# Tuning an antibody Fv against a GntR family regulator

The target was a GntR family transcriptional regulator from Amycolatopsis, possibly just one domain of it. The site comprised two helices and the loops and short strand between them.

Target sequence: MTRNPAEMVPFEQLADDLRTRIRAGQLAPGDKLPSARELAATQGVAPNTASRALRLLVDEGWATSRGPVGTFVSDSIPEGDEPLTLAAVAQQVADLSRTVADLQRKIEGT

Starting Fv: VH: QVQLVQSGAELKKPGASVKLSCKASGYTFTYRAISWVKQATGQGLEWIGEINPAKGETYYNEKFKGRATLTADKSTSTAYMELRSLRSEDSAVYFCARLNGFTGFAIWGTGTTVTVSS VL: DIQMTQSPSSLSASVGDRVTITCKASDHIYLNLAWYQQKPGQAPRLLISGDSNLETGVPSRFSGSGTGKDYTLTISSLQPEDFATYYCQQNKERPYTFGGGTKVEIK

Predicted structure:
Amino acid sequence: MTRNPAEMVPFEQLADDLRTRIRAGQLAPGDKLPSARELAATQGVAPNTASRALRLLVDEGWATSRGPVGTFVSDSIPEGDEPLTLAAVAQQVADLSRTVADLQRKIEGT
Amino acid sequence: QVQLVQSGAELKKPGASVKLSCKASGYTFTYRAISWVKQATGQGLEWIGEINPAKGETYYNEKFKGRATLTADKSTSTAYMELRSLRSEDSAVYFCARLNGFTGFAIWGTGTTVTVSS
Amino acid sequence: DIQMTQSPSSLSASVGDRVTITCKASDHIYLNLAWYQQKPGQAPRLLISGDSNLETGVPSRFSGSGTGKDYTLTISSLQPEDFATYYCQQNKERPYTFGGGTKVEIK
């Protein structure tokens, strides 16, 4: 879902900029993203803002955290900004339902 | 070693078209965008546009929109720029270059000289 | 579009001199700046990214600094191989734009 940048808070704006660079091919799968400190310095934002933006990318699947080594662009780029179709939404619901069922079985088996 | 190897010099008449190639090697072609940059003789550098080979998404400098067409062939790891309706002011060296994150254009092609004369 | 105004357009210097080249952006680019060296008949060579990060293989006599709209490339002790044209470039937003260039010539 693409939002007007003027409607975004600072960490959302920074995350949107990073997603745009990844989608454009300026940041490739496996690339190391700047640290929160480096990103804050280069983008003129607070360190907490940079940390929240990086966390959002990880949560959305754009990046993977490797602990103290850093944060890296994911090998599989999310397709979340594409128009949704009814079939695509139905597939996502089916996939999520299977994941929930699998997790429930694992919890009951412990 | 990452390389961008460009096609040879072109001599064209006004009104013709030219299609320049940029063959990439040493990296996964679909992972990184390729840009095209113009340098007229004795002039500075001007960004024309870029293509992401993964899905063929393109972005153009408005100055070149409608005359420049960027394409990519994943099977040959080759990017192309076609420039139509050539004019004398299109005489220049044309570079392909690869942008890498926040670092700018670290990898440049060898350049292709296009000469447009009557 | 963000315009990049580079100065001087040319300068003459001797080996060993300290050389300073400036670049001003028409809007804030927040360190989204690169510096390139170009010799005749060659493609540009990236020297510095993010205003101050030296690329691999670039001598430490090259340094960058700046903030917001105003950026500087410094060569602390000019060497014979440094006589070339230098360009700044912003990569904050499309279209990416270059400064007009600074030709560094032997005095």
């Amino acid at each position: 879902m693409t939002r007007n940048p003027a409607e975004m808070v600072p960490f959302e704006q920074l995350a949107d900029d990073l997603r745009t660079r990844i989608r454009a091919g300026q940041l490739a799968p496996g690339d190391k993203l700047p640290s929160a400190r480096e990103l804050a310095a280069t983008q003129g934002v607070a360190p907490n803002t940079a940390s929240r933006a990086l966390r959002l990318l990880v949560d959305e699947g754009w990046a993977t955290s490797r602990g103290p080594v850093g944060t890296f662009v994911s090998d599989s780029i999310p397709e979340g900004d594409e128009p949704l179709t009814l079939a695509a939404v139905a597939q996502q619901v089916a996939d999520l339902s299977r994941t929930v069922a699998d997790l429930q079985r694992k919890i009951e088996g412990t | 070693q990452v390389q961008l190897v460009q096609s040879g010099a072109e001599l064209k008449k006004p009104g013709a078209s030219v299609k320049l190639s940029c063959k990439a090697s040493g990296y996964t072609f679909t992972y990184r965008a390729i840009s095209w940059v113009k340098q007229a003789t004795g002039q500075g550098l001007e960004w024309i546009g870029e293509i992401n080979p993964a899905k063929g998404e393109t972005y153009y400098n408005e100055k070149f929109k409608g005359r420049a067409t960027l394409t990519a062939d994943k099977s040959t790891s080759t990017a192309y720029m076609e420039l139509r309706s050539l004019r004398s002011e299109d005489s220049a060296v044309y570079f392909c270059a690869r942008l890498n994150g926040f670092t700018g254009f670290a990898i440049w092609g060898t350049g292709t000289t296009v000469t447009v004369s009557s | 579009d963000i315009q990049m105004t580079q100065s001087p357009s040319s300068l003459s210097a001797s080996v060993g001199d300290r050389v300073t080249i400036t670049c001003k952006a028409s809007d804030h680019i927040y360190l989204n700046l690169a510096w390139y060296q170009q010799k005749p008949g060659q493609a540009p060579r990236l020297l510095i990214s993010g205003d101050s990060n030296l690329e691999t293989g670039v001598p430490s006599r090259f340094s960058g600094s700046g903030t917001g709209k105003d950026y500087t490339l410094t060569i602390s002790s000019l060497q014979p191989e440094d006589f070339a044209t230098y360009y700044c470039q912003q990569n904050k937003e499309r279209p990416y734009t270059f400064g007009g260039g600074t030709k560094v010539e032997i005095k």

All structures and outcomes came from computational prediction, and none from an assay. Each step was made on the best design so far, called the reference. Numbering runs sequentially along each chain, without an antibody numbering scheme, and residues with no heavy-chain or light-chain label are the target's.

## Step 1

The replacements were heavy-chain asparagine 52 to methionine, heavy-chain leucine 99 to phenylalanine and light-chain asparagine 32 to lysine. The old residues had, respectively, hydrogen-bonded to the Arg23 and Ala24 backbone, packed against Gln26 and hydrogen-bonded to Arg21.

The set was expected to weaken the complex greatly and was dropped. No reliable pose emerged. A lysine near Arg21 may have been repelled, but the replacements could not be judged separately.

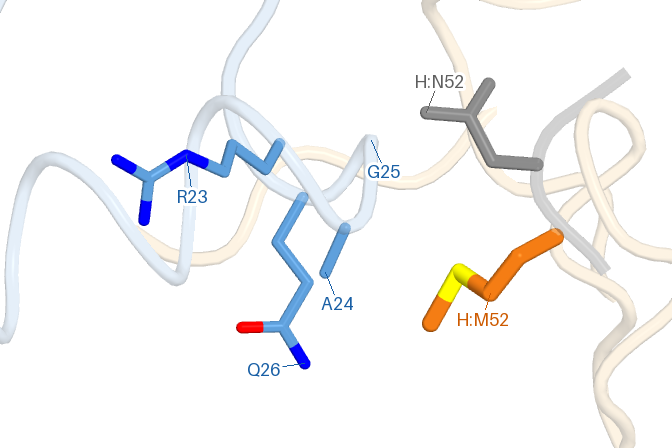
Heavy-chain asparagine 52 to methionine near Arg23 and Ala24, with the old side chain gray, the new one orange and target residues blue. The close-ups each come from a single predicted structure, whose polar contacts are dashed; only those that persist from model to model count as bonds in the text.

## Step 2

The replacement was light-chain arginine 94 to tyrosine, where the arginine had only grazed Ala24 and Gln26.

Here predicted binding rose, and the variant became the reference. The tyrosine hydrogen-bonded to Gln26, and heavy-chain Tyr59 came to rest on Ala24. A rigid ring probably presented a polar group to the glutamine better than the flexible arginine had.

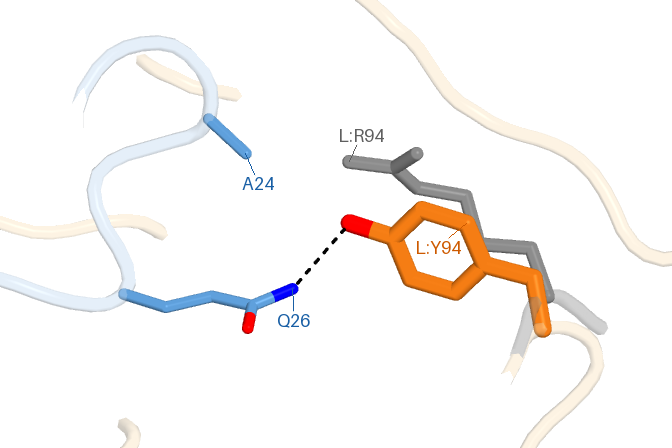
Light-chain arginine 94 to tyrosine, with Ala24 and Gln26.

## Step 3

This step combined heavy-chain arginine 32 to tyrosine, heavy-chain phenylalanine 102 to histidine and light-chain tyrosine 96 to valine. The arginine had lain against Ala28 and formed a salt bridge with Asp31. The phenylalanine had packed against Arg21, Leu27 and Pro34, and the tyrosine had hydrogen-bonded to Gln26.

For this binder, modelled association was strongly disfavored, and the reference stayed. Its placement was uncertain, but valine could not have kept the hydrogen bond, nor tyrosine the salt bridge.

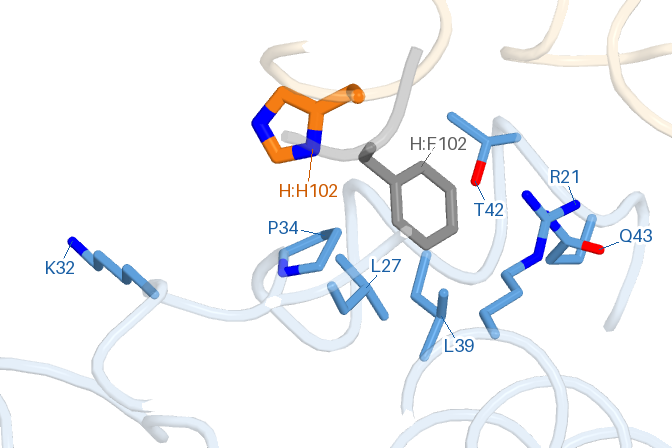
Heavy-chain phenylalanine 102 to histidine, laid onto the reference pose near Arg21, Leu27 and Pro34.

## Step 4

Heavy-chain arginine 32 to phenylalanine, at the Asp31 salt bridge, accompanied light-chain tyrosine 30 to asparagine and light-chain asparagine 32 to tyrosine. Light-chain Tyr30 had covered Gln43 and Gly44, while light-chain Asn32 now hydrogen-bonded to the Thr42 backbone.

We expected this variant to bind far more weakly than the reference, which was retained. No dependable pose was found, and the lost charge was only one possible cause.

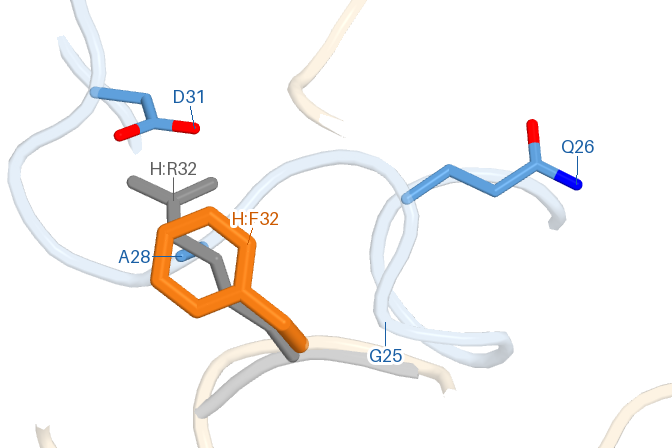
Heavy-chain arginine 32 to phenylalanine, laid onto the reference pose near Ala28 and Asp31.

## Step 5

The replacements were heavy-chain asparagine 52 to serine, light-chain asparagine 91 to tyrosine and light-chain lysine 92 to tyrosine. The first position had touched Ala24 and hydrogen-bonded to the Arg23 backbone. The others had brushed Arg21, with the lysine also near Gln43.

The combination was predicted to weaken the complex and was set aside. The pose was unresolved; serine may have been too short, or the adjacent rings too crowded.

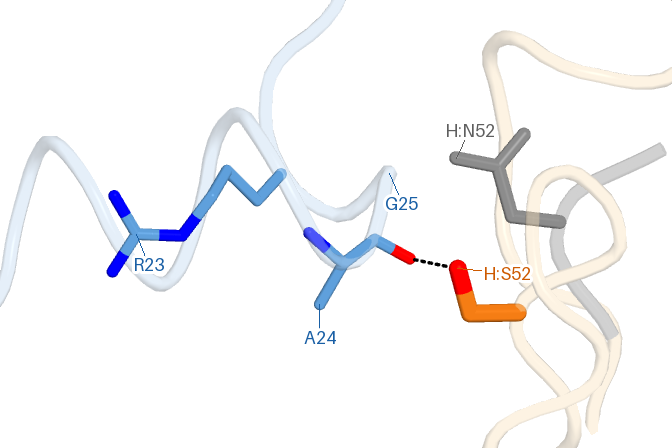
Heavy-chain asparagine 52 to serine, with Arg23, Ala24 and Gly25.

## Step 6

Next came heavy-chain tyrosine 31 to serine, light-chain leucine 31 to tyrosine and light-chain tyrosine 94 to proline. These positions had contacted Pro29, the Ala41–Thr42 pair and Gln26, respectively.

Here computed binding fell sharply, leaving the reference in place. No trustworthy pose resulted. Proline could not supply the hydrogen bond gained in step 2, though the other replacements may also have mattered.

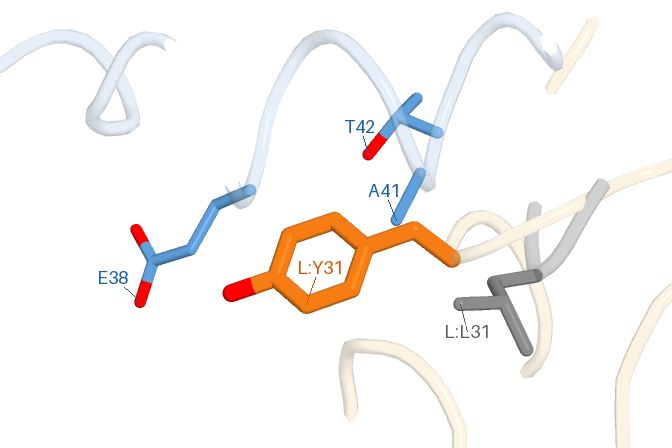
Light-chain leucine 31 to tyrosine, with Glu38, Ala41 and Thr42.

## Step 7

Heavy-chain tyrosine 31 to leucine was paired with light-chain asparagine 32 to tyrosine. The old residues had rested on Pro29 and hydrogen-bonded to the Thr42 backbone, respectively.

For this pair, predicted association was less favorable than the reference's, and neither was kept. The leucine still touched Pro29. The new tyrosine packed against Arg21, which gained a backbone hydrogen bond from light-chain Lys92 but lost contact with heavy-chain Phe102. Leucine may have covered the proline less well than a ring, although the contacts did not settle the cause.

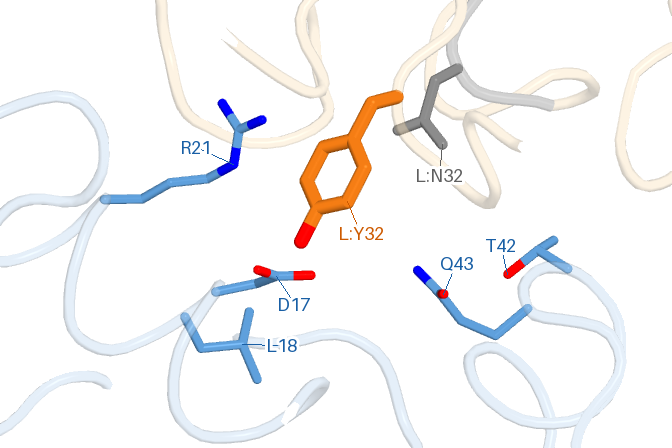
Light-chain asparagine 32 to tyrosine, with Asp17, Arg21 and Thr42.

## Step 8

Heavy-chain arginine 32 to phenylalanine was tested alone, at the position touching Ala28 and paired with Asp31.

We expected much weaker binding for this variant, so the arginine stayed. The Fv could not be placed reliably. A neutral ring cannot pair with a carboxylate, which suggested that the salt bridge was an anchor. Its loss might also have sufficed to explain steps 3 and 4.

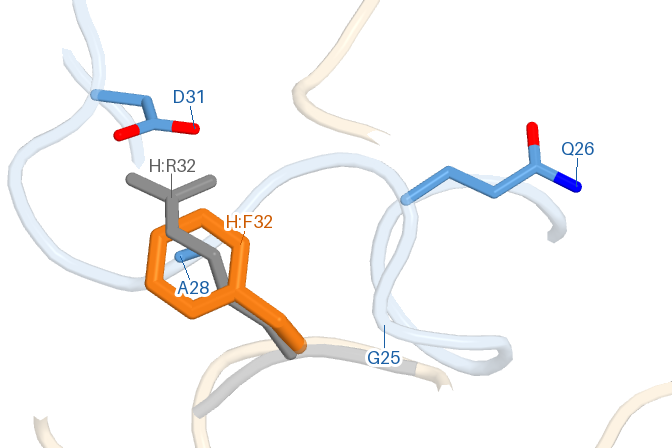
Heavy-chain arginine 32 to phenylalanine, overlaid on the reference pose beside Ala28 and Asp31.

## Step 9

The replacements were heavy-chain tyrosine 31 to glutamate, against Pro29, and heavy-chain phenylalanine 102 to leucine, against Arg21, Leu27 and Pro34.

They were expected to weaken the complex and were discarded. The pose was uncertain, but both removed rings from largely nonpolar contacts, a plausible cost.

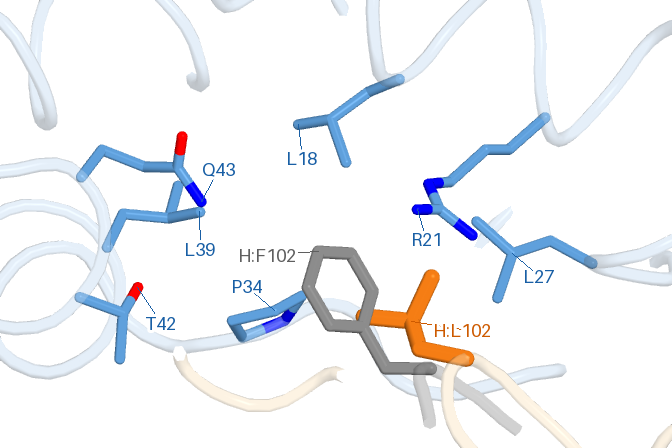
Heavy-chain phenylalanine 102 to leucine, with Arg21, Leu27 and Pro34.

## Step 10

Heavy-chain glycine 101 to alanine joined light-chain asparagine 32 to tyrosine. The glycine had scarcely reached Gln26 and Leu27, and the asparagine had bonded to the Thr42 backbone.

Here predicted binding increased, and both replacements entered the reference. The alanine packed against Gln26 and Leu27 and made a backbone-to-backbone hydrogen bond with Gln26. The tyrosine lay against Arg21 and hydrogen-bonded to it and to Asp17.

Heavy-chain Asn100 gained a hydrogen bond to Asp31, and the light-chain Lys92 backbone one to Arg21. These apparently outweighed packing lost by heavy-chain Tyr59 on Ala24, heavy-chain Phe102 on Arg21 and light-chain Tyr30 on Gly44. The same tyrosine had not bonded to Asp17 in step 7, so its value may have depended on its surroundings.

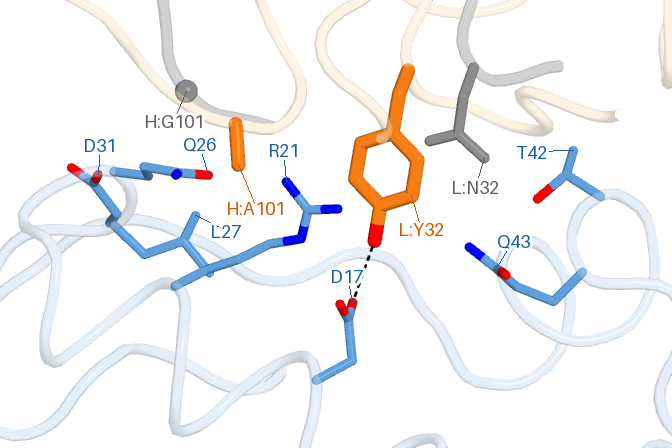
Light-chain asparagine 32 to tyrosine and heavy-chain glycine 101 to alanine, with Asp17, Arg21, Gln26 and Leu27.

## Step 11

This step combined heavy-chain arginine 32 to serine, light-chain leucine 31 to phenylalanine and light-chain tyrosine 32 to phenylalanine. The arginine had paired with Asp31, the leucine had touched Pro34 and Thr42, and the tyrosine had bonded to Asp17 and Arg21.

For this binder, modelled association was heavily disfavored, and the reference stood. No credible pose emerged. Losing both the charge and the hydroxyl probably left too little polar anchoring.

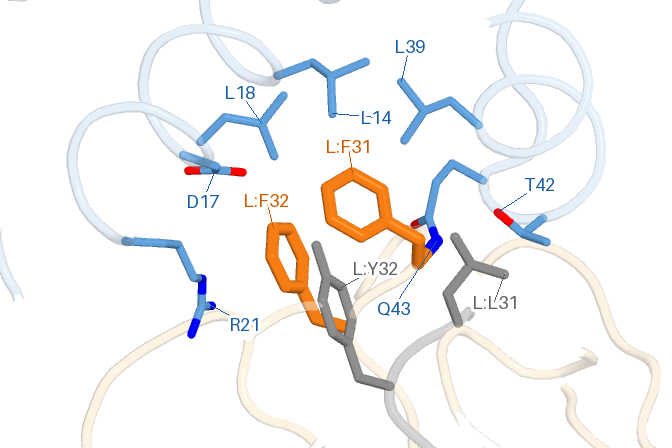
Light-chain leucine 31 and tyrosine 32, each to phenylalanine, with Asp17, Arg21 and Thr42.

## Step 12

The replacements were heavy-chain tyrosine 31 to methionine, at Pro29, and heavy-chain alanine 33 to tyrosine. The alanine had sat against Gly25, hydrogen-bonded backbone to backbone.

We expected far weaker binding and the pair was not kept. The pose was unresolved. So close a backbone approach may have left no room for tyrosine, though that replacement was not tested alone.

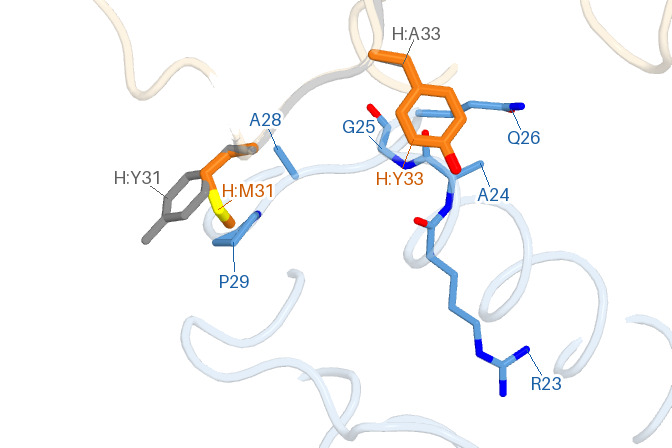
Heavy-chain tyrosine 31 to methionine and alanine 33 to tyrosine, laid onto the reference pose near Gly25 and Pro29.

## Step 13

Heavy-chain alanine 101 to histidine altered the residue nestled against Gln26 and Leu27.

It was predicted to weaken the complex, so alanine remained. The histidine kept those contacts and also packed against and hydrogen-bonded to Arg21, while heavy-chain Glu50 bonded to Gln26. However, light-chain Tyr32 lost its bond to Asp17 and instead touched Thr42, and light-chain Tyr30 left Thr42 and Gln43. The larger side chain seemed to gain contacts by displacing more useful ones.

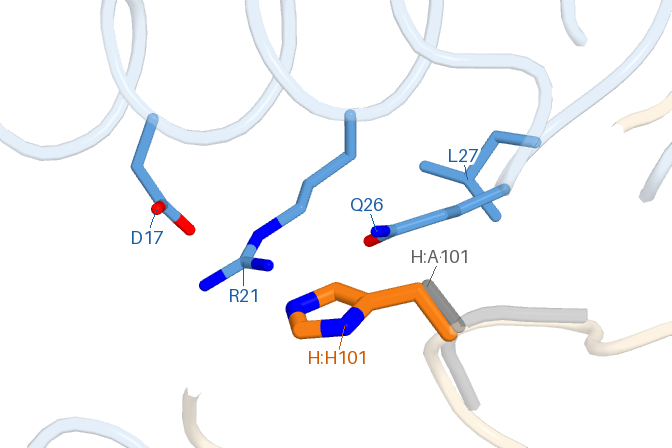
Heavy-chain alanine 101 to histidine, with Asp17, Arg21, Gln26 and Leu27.

## Step 14

The replacements were heavy-chain tyrosine 31 to tryptophan, heavy-chain leucine 99 to isoleucine and light-chain tyrosine 30 to tryptophan. The old residues had packed against Pro29, Gln26 and the Thr42–Gln43 pair, respectively.

Here computed binding rose, and all three passed into the reference. Each kept its partners, light-chain Trp30 extended to Gly44, and heavy-chain Asn52 regained its bond to the Ala24 backbone. Broader rings may have covered the surface better, but no single replacement could be credited.

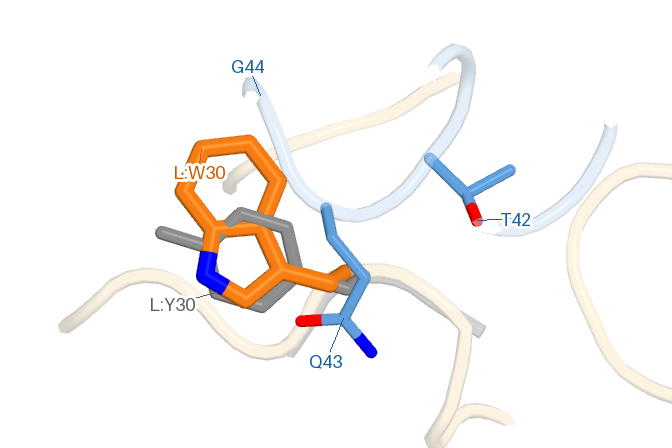
Light-chain tyrosine 30 to tryptophan, with Thr42, Gln43 and Gly44.

## Step 15

Heavy-chain tryptophan 31 to leucine, at Pro29, accompanied light-chain tryptophan 30 to asparagine, at Thr42, Gln43 and Gly44.

For this binder, predicted association was less favorable, and both tryptophans stayed. The leucine still met Pro29, but the asparagine only skimmed Thr42. Reduced nonpolar coverage at either position was a likely cause.

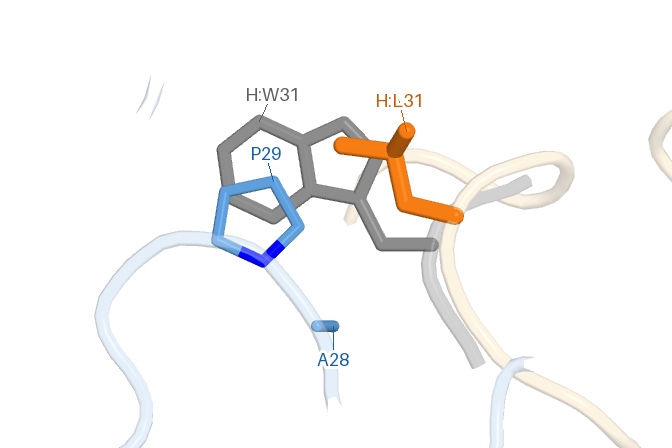
Heavy-chain tryptophan 31 to leucine, with Ala28 and Pro29.

## Step 16

Light-chain tyrosine 32 to asparagine restored the starting residue where the tyrosine had engaged Asp17 and Arg21.

We expected binding far weaker than the reference's, so tyrosine was retained. The asparagine made only glancing contact with Arg21, Thr42 and Gln43, and heavy-chain Asn52 lost its bond to Ala24. This isolated the tyrosine's importance in this background, probably because it could both lie along the arginine and reach the aspartate.

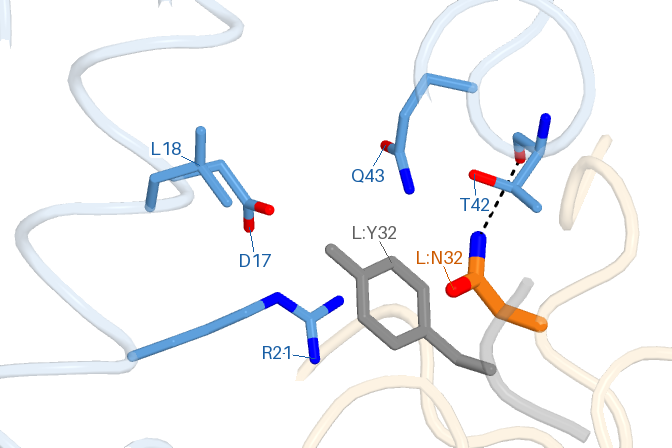
Light-chain tyrosine 32 to asparagine, with Asp17, Arg21, Thr42 and Gln43.

## Step 17

Light-chain tryptophan 30 to leucine changed the residue spanning Thr42, Gln43 and Gly44.

It was expected to leave the complex about as stable, and the reference was unchanged. Leucine packed only against Gln43, so the tryptophan's wider coverage apparently added little.

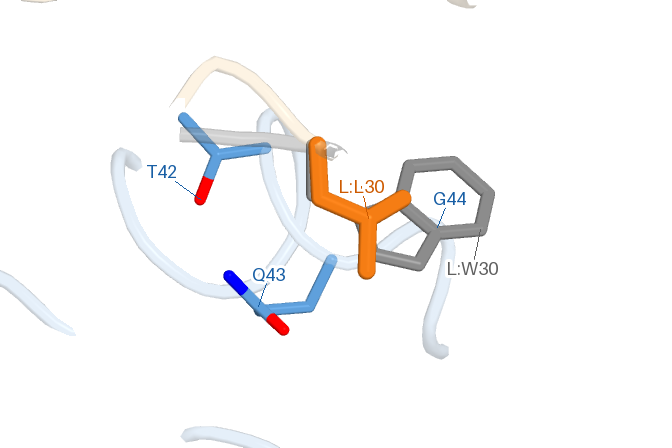
Light-chain tryptophan 30 to leucine, with Thr42, Gln43 and Gly44.

## Step 18

The replacements were heavy-chain tryptophan 31 to glycine, at Pro29, and heavy-chain phenylalanine 102 to leucine, where the ring now touched Leu18, Leu27 and Pro34.

Here predicted binding declined, and neither was adopted. Glycine merely grazed Gly25, Ala28 and Pro29. Leucine kept Leu27 and Pro34 but exchanged Leu18 for Leu33, and light-chain Trp30 lost Thr42 and Gly44. Either missing ring could have accounted for the decline.

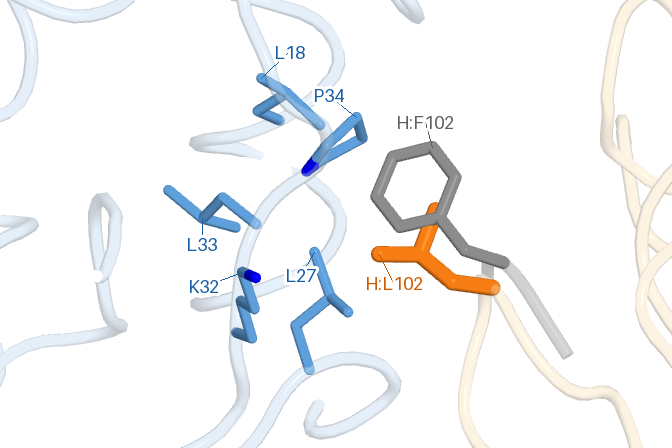
Heavy-chain phenylalanine 102 to leucine, with Leu18, Leu27, Leu33 and Pro34.

## What the predictions favored

The best design came from step 14, with a confidently modelled interface and predicted binding far stronger than the start's. It had acquired heavy-chain Trp31, Ile99 and Ala101 and light-chain Trp30, Tyr32 and Tyr94.

Final Fv: VH: QVQLVQSGAELKKPGASVKLSCKASGYTFTWRAISWVKQATGQGLEWIGEINPAKGETYYNEKFKGRATLTADKSTSTAYMELRSLRSEDSAVYFCARINAFTGFAIWGTGTTVTVSS VL: DIQMTQSPSSLSASVGDRVTITCKASDHIWLYLAWYQQKPGQAPRLLISGDSNLETGVPSRFSGSGTGKDYTLTISSLQPEDFATYYCQQNKEYPYTFGGGTKVEIK

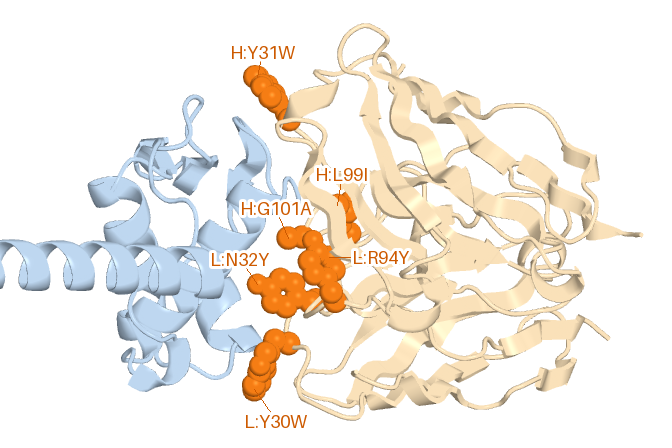
The final complex, with the target pale blue, the binder pale orange and side chains that differ from the start as orange spheres.

Single replacements gave the firmest guidance. The predictions favored heavy-chain Arg32 opposite Asp31, light-chain Tyr32 against Asp17 and Arg21, light-chain Tyr94 bonded to Gln26, and a compact heavy-chain Ala101 against Gln26 and Leu27. Light-chain position 30 accepted tryptophan or leucine beside Gln43.

Less directly, they favored heavy-chain aromatics at 31, over Pro29, and at 102, among Leu18, Leu27 and Pro34. Heavy-chain Ala33 and Asn52 held the backbone from Arg23 to Gly25, and light-chain Tyr96 also bonded to Gln26, but these were only changed in combinations.

The changes to avoid, by these predictions, were removing the charge facing Asp31, shortening the tyrosine that reached Asp17 and adding bulk where the binder's backbone lay close to the Gly25–Leu27 loop.